Designing a nanobody against a DUF4440 domain-containing protein

The target is a DUF4440 domain-containing protein from Psychromicrobium lacuslunae.

Target sequence: MSAVVERFLSAFVSGTEAAQRAELLREVLLPEAIIVRTCGQQPAIYSVEEFIAPRIELLSSGRFENFREWLVSSQIEVFGDIAQAWCRYSKSWTEAGEEHLEHGMKTVHLIRTGDEWRISAMAWDDERSGLKIPDFQPRDPAIA

Starting nanobody, numbered sequentially along the chain: EVQLVESGGGLVQAGGSLRLSCVASGIIVKKNVVAWYRQPPGNERDWVATIFKKYKSVADSVKGRFTVSRDNAKNTLYLQMNSLEPEDTATYYCWDIDHNIWGQGTLVTVSS

Structure prediction before any mutation:
Amino acid sequence: MSAVVERFLSAFVSGTEAAQRAELLREVLLPEAIIVRTCGQQPAIYSVEEFIAPRIELLSSGRFENFREWLVSSQIEVFGDIAQAWCRYSKSWTEAGEEHLEHGMKTVHLIRTGDEWRISAMAWDDERSGLKIPDFQPRDPAIA
Amino acid sequence: EVQLVESGGGLVQAGGSLRLSCVASGIIVKKNVVAWYRQPPGNERDWVATIFKKYKSVADSVKGRFTVSRDNAKNTLYLQMNSLEPEDTATYYCWDIDHNIWGQGTLVTVSS
Repeated sequence: MSAVVERFLSAFVSGTEAAQRAELLREVLLPEAIIVRTCGQQPAIYSVEEFIAPRIELLSSGRFENFREWLVSSQIEVFGDIAQAWCRYSKSWTEAGEEHLEHGMKTVHLIRTGDEWRISAMAWDDERSGLKIPDFQPRDPAIA
Repeated sequence: EVQLVESGGGLVQAGGSLRLSCVASGIIVKKNVVAWYRQPPGNERDWVATIFKKYKSVADSVKGRFTVSRDNAKNTLYLQMNSLEPEDTATYYCWDIDHNIWGQGTLVTVSS
């Protein structure tokens, strides 16, 4: 399951490869998958193609250099042919000569069809003023 | 072509240490997202550690025991494994995520 989430994250690269790498999203997402962004705003709900197209456009625009996302931690629960992943991820890019680093959380639902795990739903939110990523480790009750 | 070659696996007693190497050719690993995964016998591959530029992360199950690092001059990724336990027994793979290239794996067996 972690490898499926890493493949999903690896699809987001800047530059001329953006459209080619986005094909990975169609490999790891069920065609009927639901993707939701909250990020401090009203939830934006996407079908797969509604999710992909604007991201290709943005990442191939020339605004961002060396855009990457990667897994920082994951907690995965599996029962039969269903799974969920609670993931901390990071993303980095250069814009106007400045390096940016941001962190977020993804909740990912996965279904096994045949011998493959594919994403049936995901949602994400990112760190911002007043919202910090919870420690992936169990919290110390005295500090929480 | 791009190749990743792991080495340094072997049989070790519990509590021991090993250092795995992943030598890359055809790419420069300092610019890529590269990870260590492991496959315990009869199980799926599990994430162990990731490195990208100066950013490093390790799975909770190995935090404090395993360290990922990179030698840019040798184009080599390392996994330092300390305080090994029998549940660390697995085939260890490096993965260049940007190129979707896996190494062949190196077997680590931890005896009790």

Every structure and binding outcome described here is a computational prediction, not a measurement.

The first variant carries Phe52→Asp in CDR2 of the nanobody, where the phenyl ring rests against the target's Arg68 and Trp70. It is predicted to bind much more weakly than the starting design, and no reliable binding geometry emerges. Aspartate could in principle pair with arginine, but it probably cannot replace the nonpolar surface that covers the tryptophan and the arginine's hydrocarbon stem.

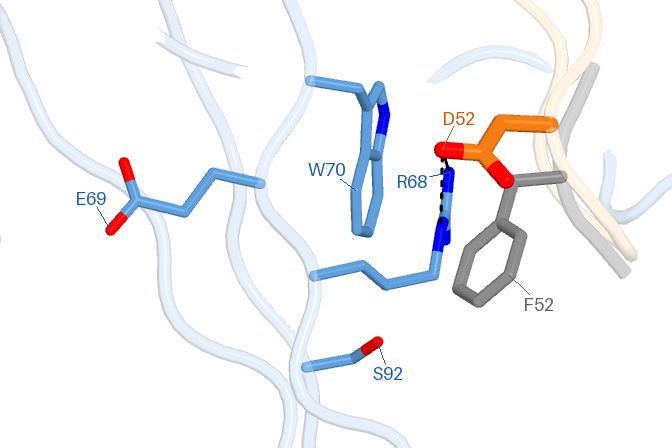
Phe52→Asp beside target Arg68, Trp70 and Ser92, with the old side chain in gray, the new one in orange and target residues in blue. Throughout, dashed lines are the polar contacts of just the one model drawn; the description keeps to bonds found in a majority of the models.

Ala35→Lys changes a CDR1 residue that only grazes the target's Glu6. The mutation is computed to be strongly unfavorable, leaving the complex without a well-defined arrangement. A nearby opposite charge looks inviting, but there may be no room for a long lysine where a methyl group sits.

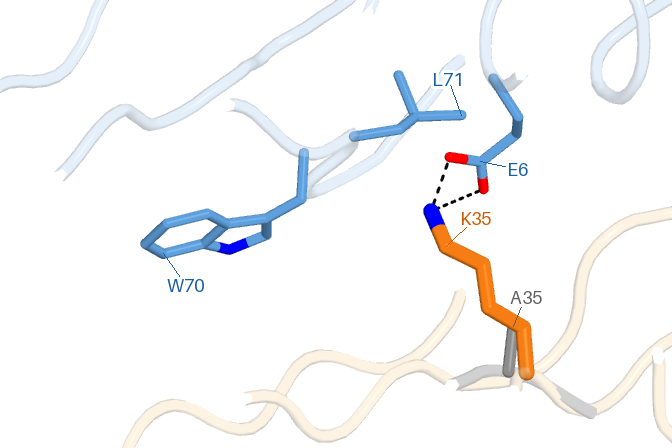
Ala35→Lys near target Glu6, Trp70 and Leu71.

Tyr55→Asp replaces a CDR2 tyrosine that lies against the target's Trp70 and Leu101 and hydrogen-bonds to its Glu99. This variant underperforms badly in silico and cannot be placed on the target with confidence. Aspartate removes the ring and brings a negative charge toward a glutamate, and either change could be costly.

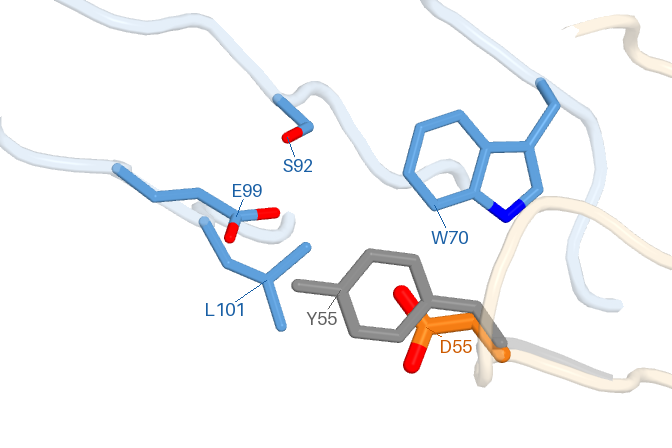
Tyr55→Asp, overlaid on the parent's pose, with target Trp70, Glu99 and Leu101.

In CDR3, Ile97→Leu alters a side chain that packs against Glu6 on the target's N-terminal helix. It is predicted to impair binding severely, with no dependable model of the complex. The two residues are isomers, so shape is the likely issue: isoleucine branches at the β-carbon, next to the backbone, while leucine branches one carbon farther out.

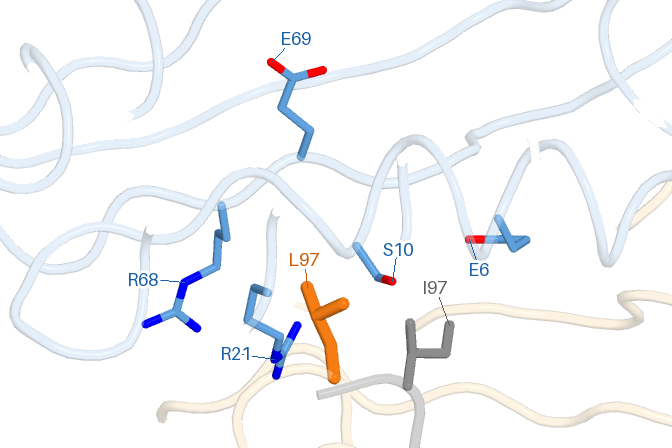
Ile97→Leu near target Glu6, Ser10 and Arg21.

Phe52→Ile returns to the ring that covers the target's Arg68 and Trp70. The variant is predicted to bind more tightly and becomes the parent sequence. Isoleucine touches the same target residues, while the surrounding interface shifts. The nanobody's Tyr37 now packs against and hydrogen-bonds to target Glu6, and its Lys53 bonds to the backbone of target Asn66. Meanwhile, nanobody Val33, Glu44 and Thr50 give up contacts with target Arg68, Trp117 and Trp70, respectively. Taken with the aspartate result, this suggests that position 52 needs nonpolar surface, and that a more compact side chain lets its neighbors settle better.

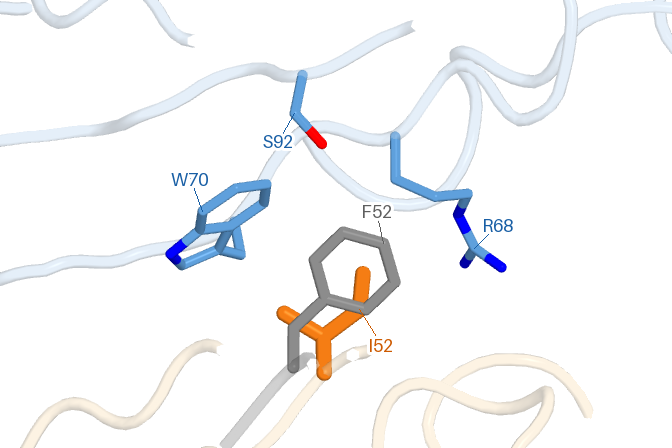
Phe52→Ile with target Arg68, Trp70 and Ser92.

Tyr55→Arg is made on this new parent, in which the tyrosine touches the target's Trp70, Ser92 and Leu101 and still bonds to Glu99. Binding is predicted to be far weaker, and the docking becomes uncertain. Arginine could form a salt bridge with the glutamate, but its flexible, charged chain is probably a poor substitute for a rigid ring on this largely nonpolar patch.

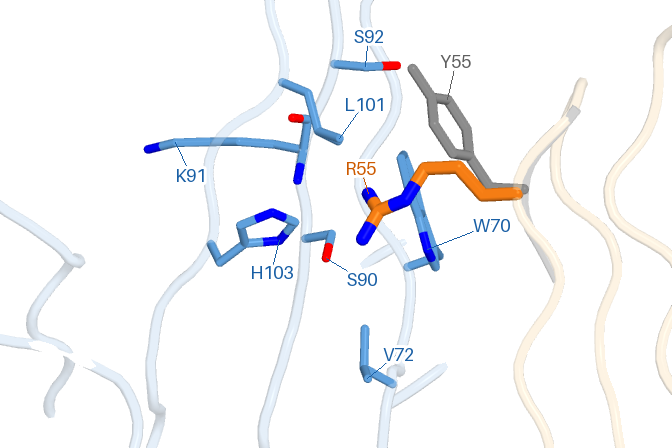
Tyr55→Arg, overlaid on the parent's pose, with target Trp70, Ser92 and Leu101.

Ile97→Asp changes the residue that packs on target Glu6 and, through its backbone, hydrogen-bonds to target Arg7. The mutation is computed to be highly unfavorable, and no convincing complex forms. Aspartate gives up the branched hydrocarbon and may also be repelled by Glu6.

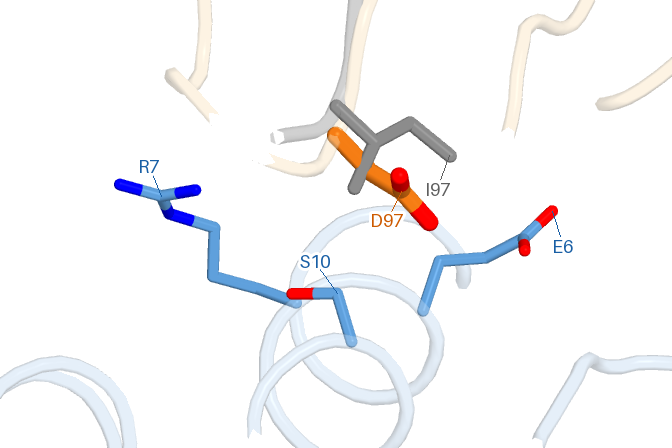
Ile97→Asp beside target Glu6, Arg7 and Ser10.

Tyr55→Ala trims away the ring that meets the target's Trp70, Ser92 and Leu101, along with the hydroxyl that reaches Glu99. The variant is predicted to bind much more weakly, with its position on the target unresolved. Alanine adds neither charge nor bulk, so the loss points to the value of the tyrosine's own contacts.

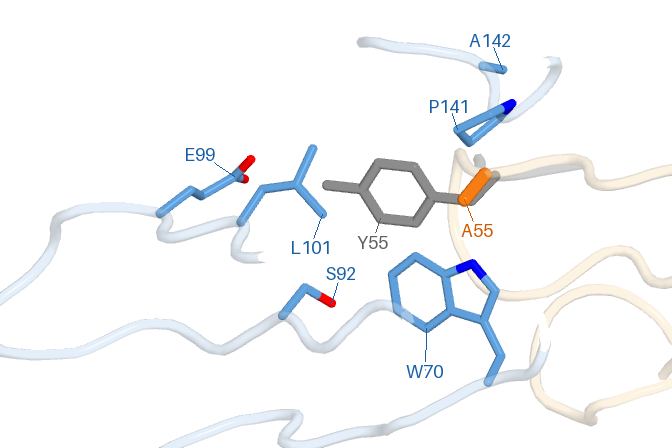
Tyr55→Ala with target Trp70, Ser92, Glu99 and Leu101.

Asp98→Glu lengthens a CDR3 side chain that packs against target Arg21 and forms salt bridges with both Arg21 and Arg68. It underperforms the parent sequence by a wide margin in silico. Yet glutamate keeps those interactions and adds a backbone hydrogen bond to target Arg7, while the nanobody's Trp95 loses its packing on target Glu6. The extra methylene may nudge the loop out of place, but the contacts do not fully explain so large a drop.

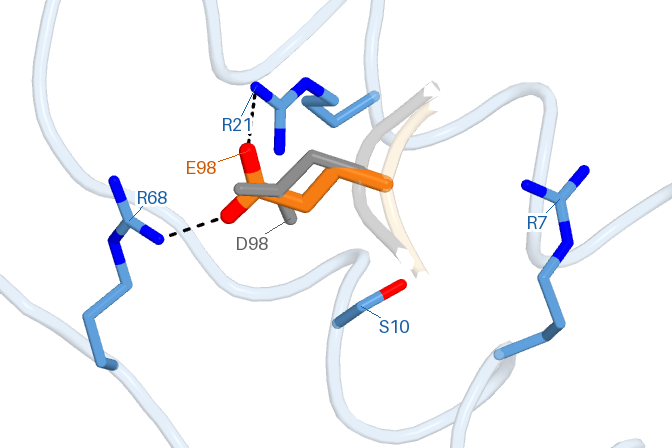
Asp98→Glu among target Arg7, Arg21 and Arg68.

Ile97→Lys puts a positive charge at the position that touches the target's Glu6 and bonds through its backbone to Arg7. This is predicted to impair binding greatly, and no trustworthy binding mode is found. With both charges and leucine faring poorly, side-chain shape probably matters more here than pairing with the glutamate.

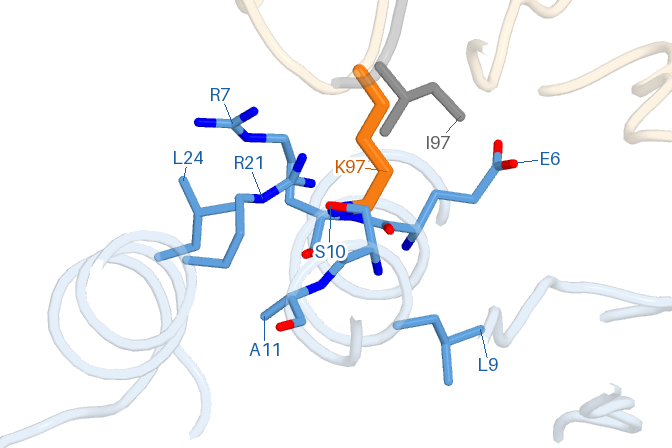
Ile97→Lys, overlaid on the parent's pose, near target Glu6, Arg7 and Arg21.

Asp98→Lys reverses the charge that bridges the target's Arg21 and Arg68. The change is computed to be very unfavorable and leaves the nanobody's placement in doubt. Attraction to the arginines presumably turns into repulsion.

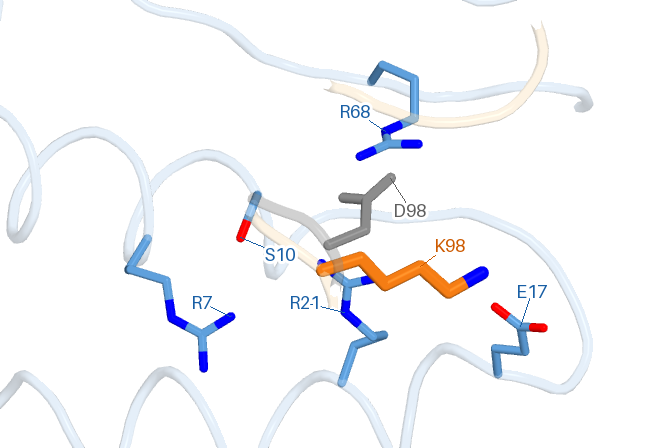
Asp98→Lys, overlaid on the parent's pose, with target Arg7, Arg21 and Arg68.

Tyr55→Phe removes only the hydroxyl, which bonds to target Glu99, and keeps the ring that lies on target Trp70, Ser92 and Leu101. The variant is predicted to bind far more weakly and yields no reliable complex. Because the change is so small, it is good evidence that the hydroxyl matters and that a ring alone is insufficient.

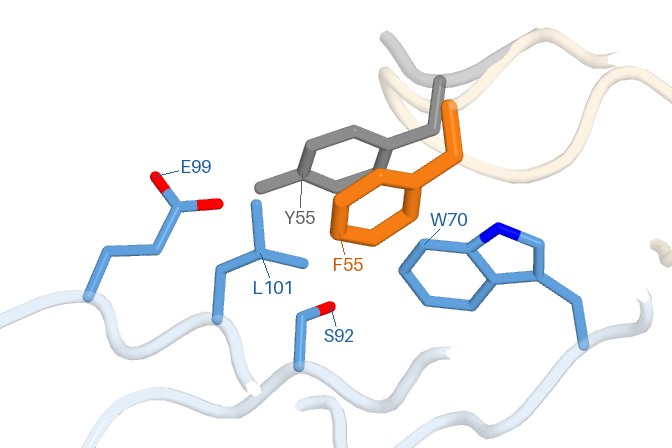
Tyr55→Phe, overlaid on the parent's pose, with target Trp70, Glu99 and Leu101.

Tyr55→Met offers a flexible nonpolar chain to the same target patch of Trp70, Ser92, Leu101 and Glu99. It underperforms heavily in silico, again without a settled orientation. Methionine has neither a flat ring nor a hydroxyl, and the substitutions at this position together suggest that the site wants both.

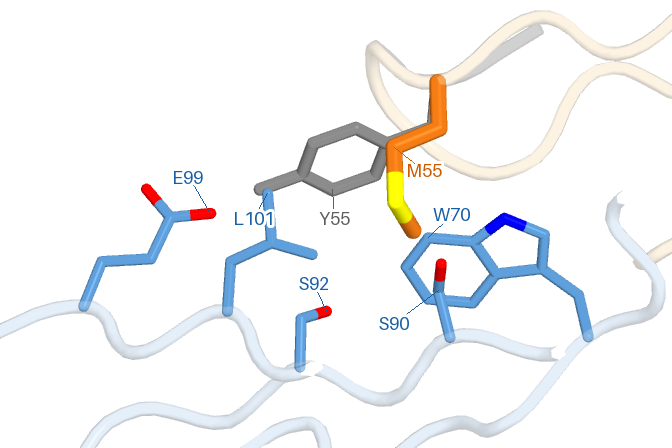
Tyr55→Met, overlaid on the parent's pose, with target Trp70, Glu99 and Leu101.

Val33→Ile adds a carbon to a CDR1 residue that, in the current parent, only brushes the target's Arg68. The mutation is predicted to improve binding and joins Ile52 in the parent sequence. Isoleucine packs against both Arg68 and Ser10 of the target. It likely fills a small gap between the helix and the strand while preserving valine's β-branched shape.

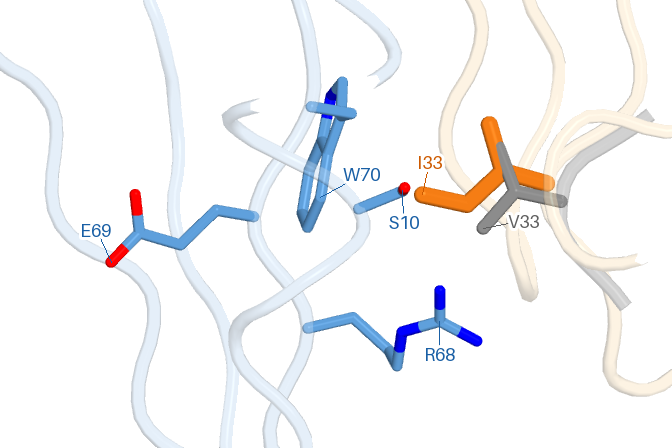
Val33→Ile with target Ser10, Arg68 and Trp70.

Asp98→Lys is now tested with Ile33 in place. Here the aspartate forms salt bridges with target Arg21 and Arg68, plus a backbone hydrogen bond to Arg21. Once more the variant is predicted to bind much more weakly, with no credible docked structure. The added packing at position 33 does not appear to offset a positive charge facing the arginines.

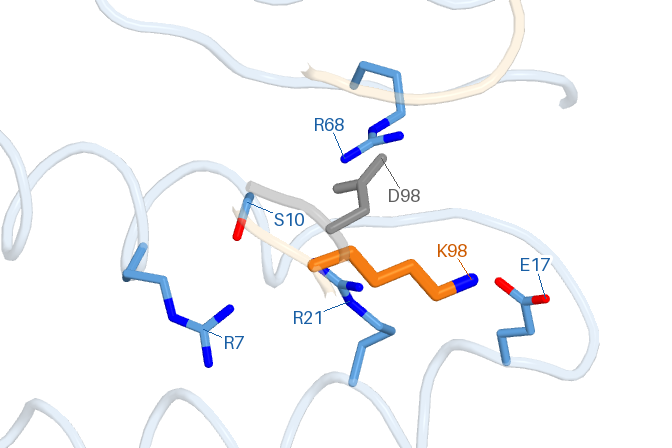
Asp98→Lys in the Ile33 parent, overlaid on that parent's pose, with target Arg7, Arg21 and Arg68.

Ile97→Val shortens a residue that now packs against the target's Glu6 and Arg7 and keeps its backbone bond to Arg7. This variant outperforms the parent sequence in silico and replaces it. Valine retains the Glu6 packing and the backbone bond, but no longer packs on Arg7. The nanobody's Tyr37 also stops packing on target Glu6, and its Asp98 loses the backbone bond to target Arg21, so the contacts do not account for the gain. Unlike leucine, aspartate and lysine, valine shares isoleucine's β-branch, which may hold the loop in shape while taking up less room.

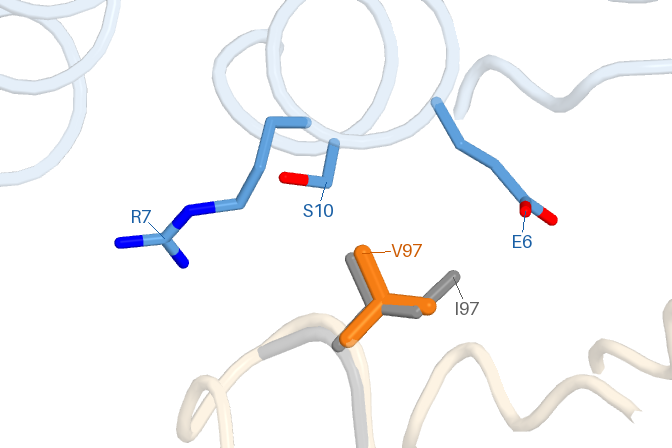
Ile97→Val beside target Glu6, Arg7 and Ser10.

Thr50→Val swaps a hydroxyl for a methyl group in CDR2, where the threonine hydrogen-bonds to target Glu6. It is predicted to impair binding sharply, and the complex is no longer modelled with confidence. The side chains are nearly identical in shape, so the likely cause is the loss of a hydrogen-bond partner for the glutamate. The parent sequence keeps Thr50.

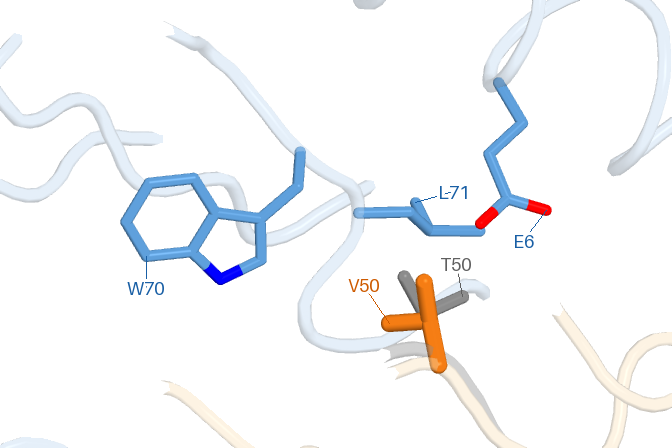
Thr50→Val, overlaid on the parent's pose, with target Glu6, Trp70 and Leu71.

The best design overall carries Val33→Ile + Phe52→Ile + Ile97→Val. It is predicted to bind much more tightly than the starting nanobody, and its interface is modelled with confidence.

Final sequence: EVQLVESGGGLVQAGGSLRLSCVASGIIVKKNIVAWYRQPPGNERDWVATIIKKYKSVADSVKGRFTVSRDNAKNTLYLQMNSLEPEDTATYYCWDVDHNIWGQGTLVTVSS

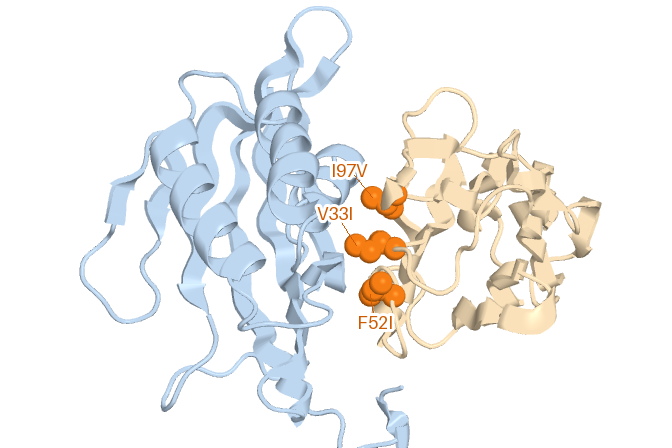
The final complex, with the target in pale blue, the nanobody in pale orange and side chains that differ from the start as orange spheres.

Along the target's strands, the predictions favor compact nonpolar packing combined with well-placed polar groups. The nanobody's Ile52 covers target Arg68 and Trp70, and its Ile33 spans target Ser10 and Arg68. Position 55 favors tyrosine, with its ring on target Trp70 and Leu101 and its hydroxyl on Glu99. Around the target's helices, the predictions favor a hydroxyl at nanobody position 50 for Glu6, a small β-branched residue at 97, and aspartate at 98 for Arg21 and Arg68.

Other modelled contacts come from positions that were never varied, so their preferences remain untested. The nanobody's Tyr37, Trp95 and Asn100 meet the target's N-terminal helix, and its Trp47 and Ser57 lie along target Leu71 to Ser73. Nanobody Lys53 reaches target Asn66, Arg68 and Ser92, while nanobody Lys54 and Asp60 pair with target Glu99 and Arg88, respectively.

The predictions argue against lysine at nanobody position 35, aspartate at 52, either charge at 55 or 97, and a longer or positive side chain at 98. They also discourage several seemingly mild swaps, namely Thr50→Val, Tyr55→Phe and Ile97→Leu. On this target, the favored changes are modest adjustments of nonpolar size and shape that leave the key hydroxyls and salt bridges intact.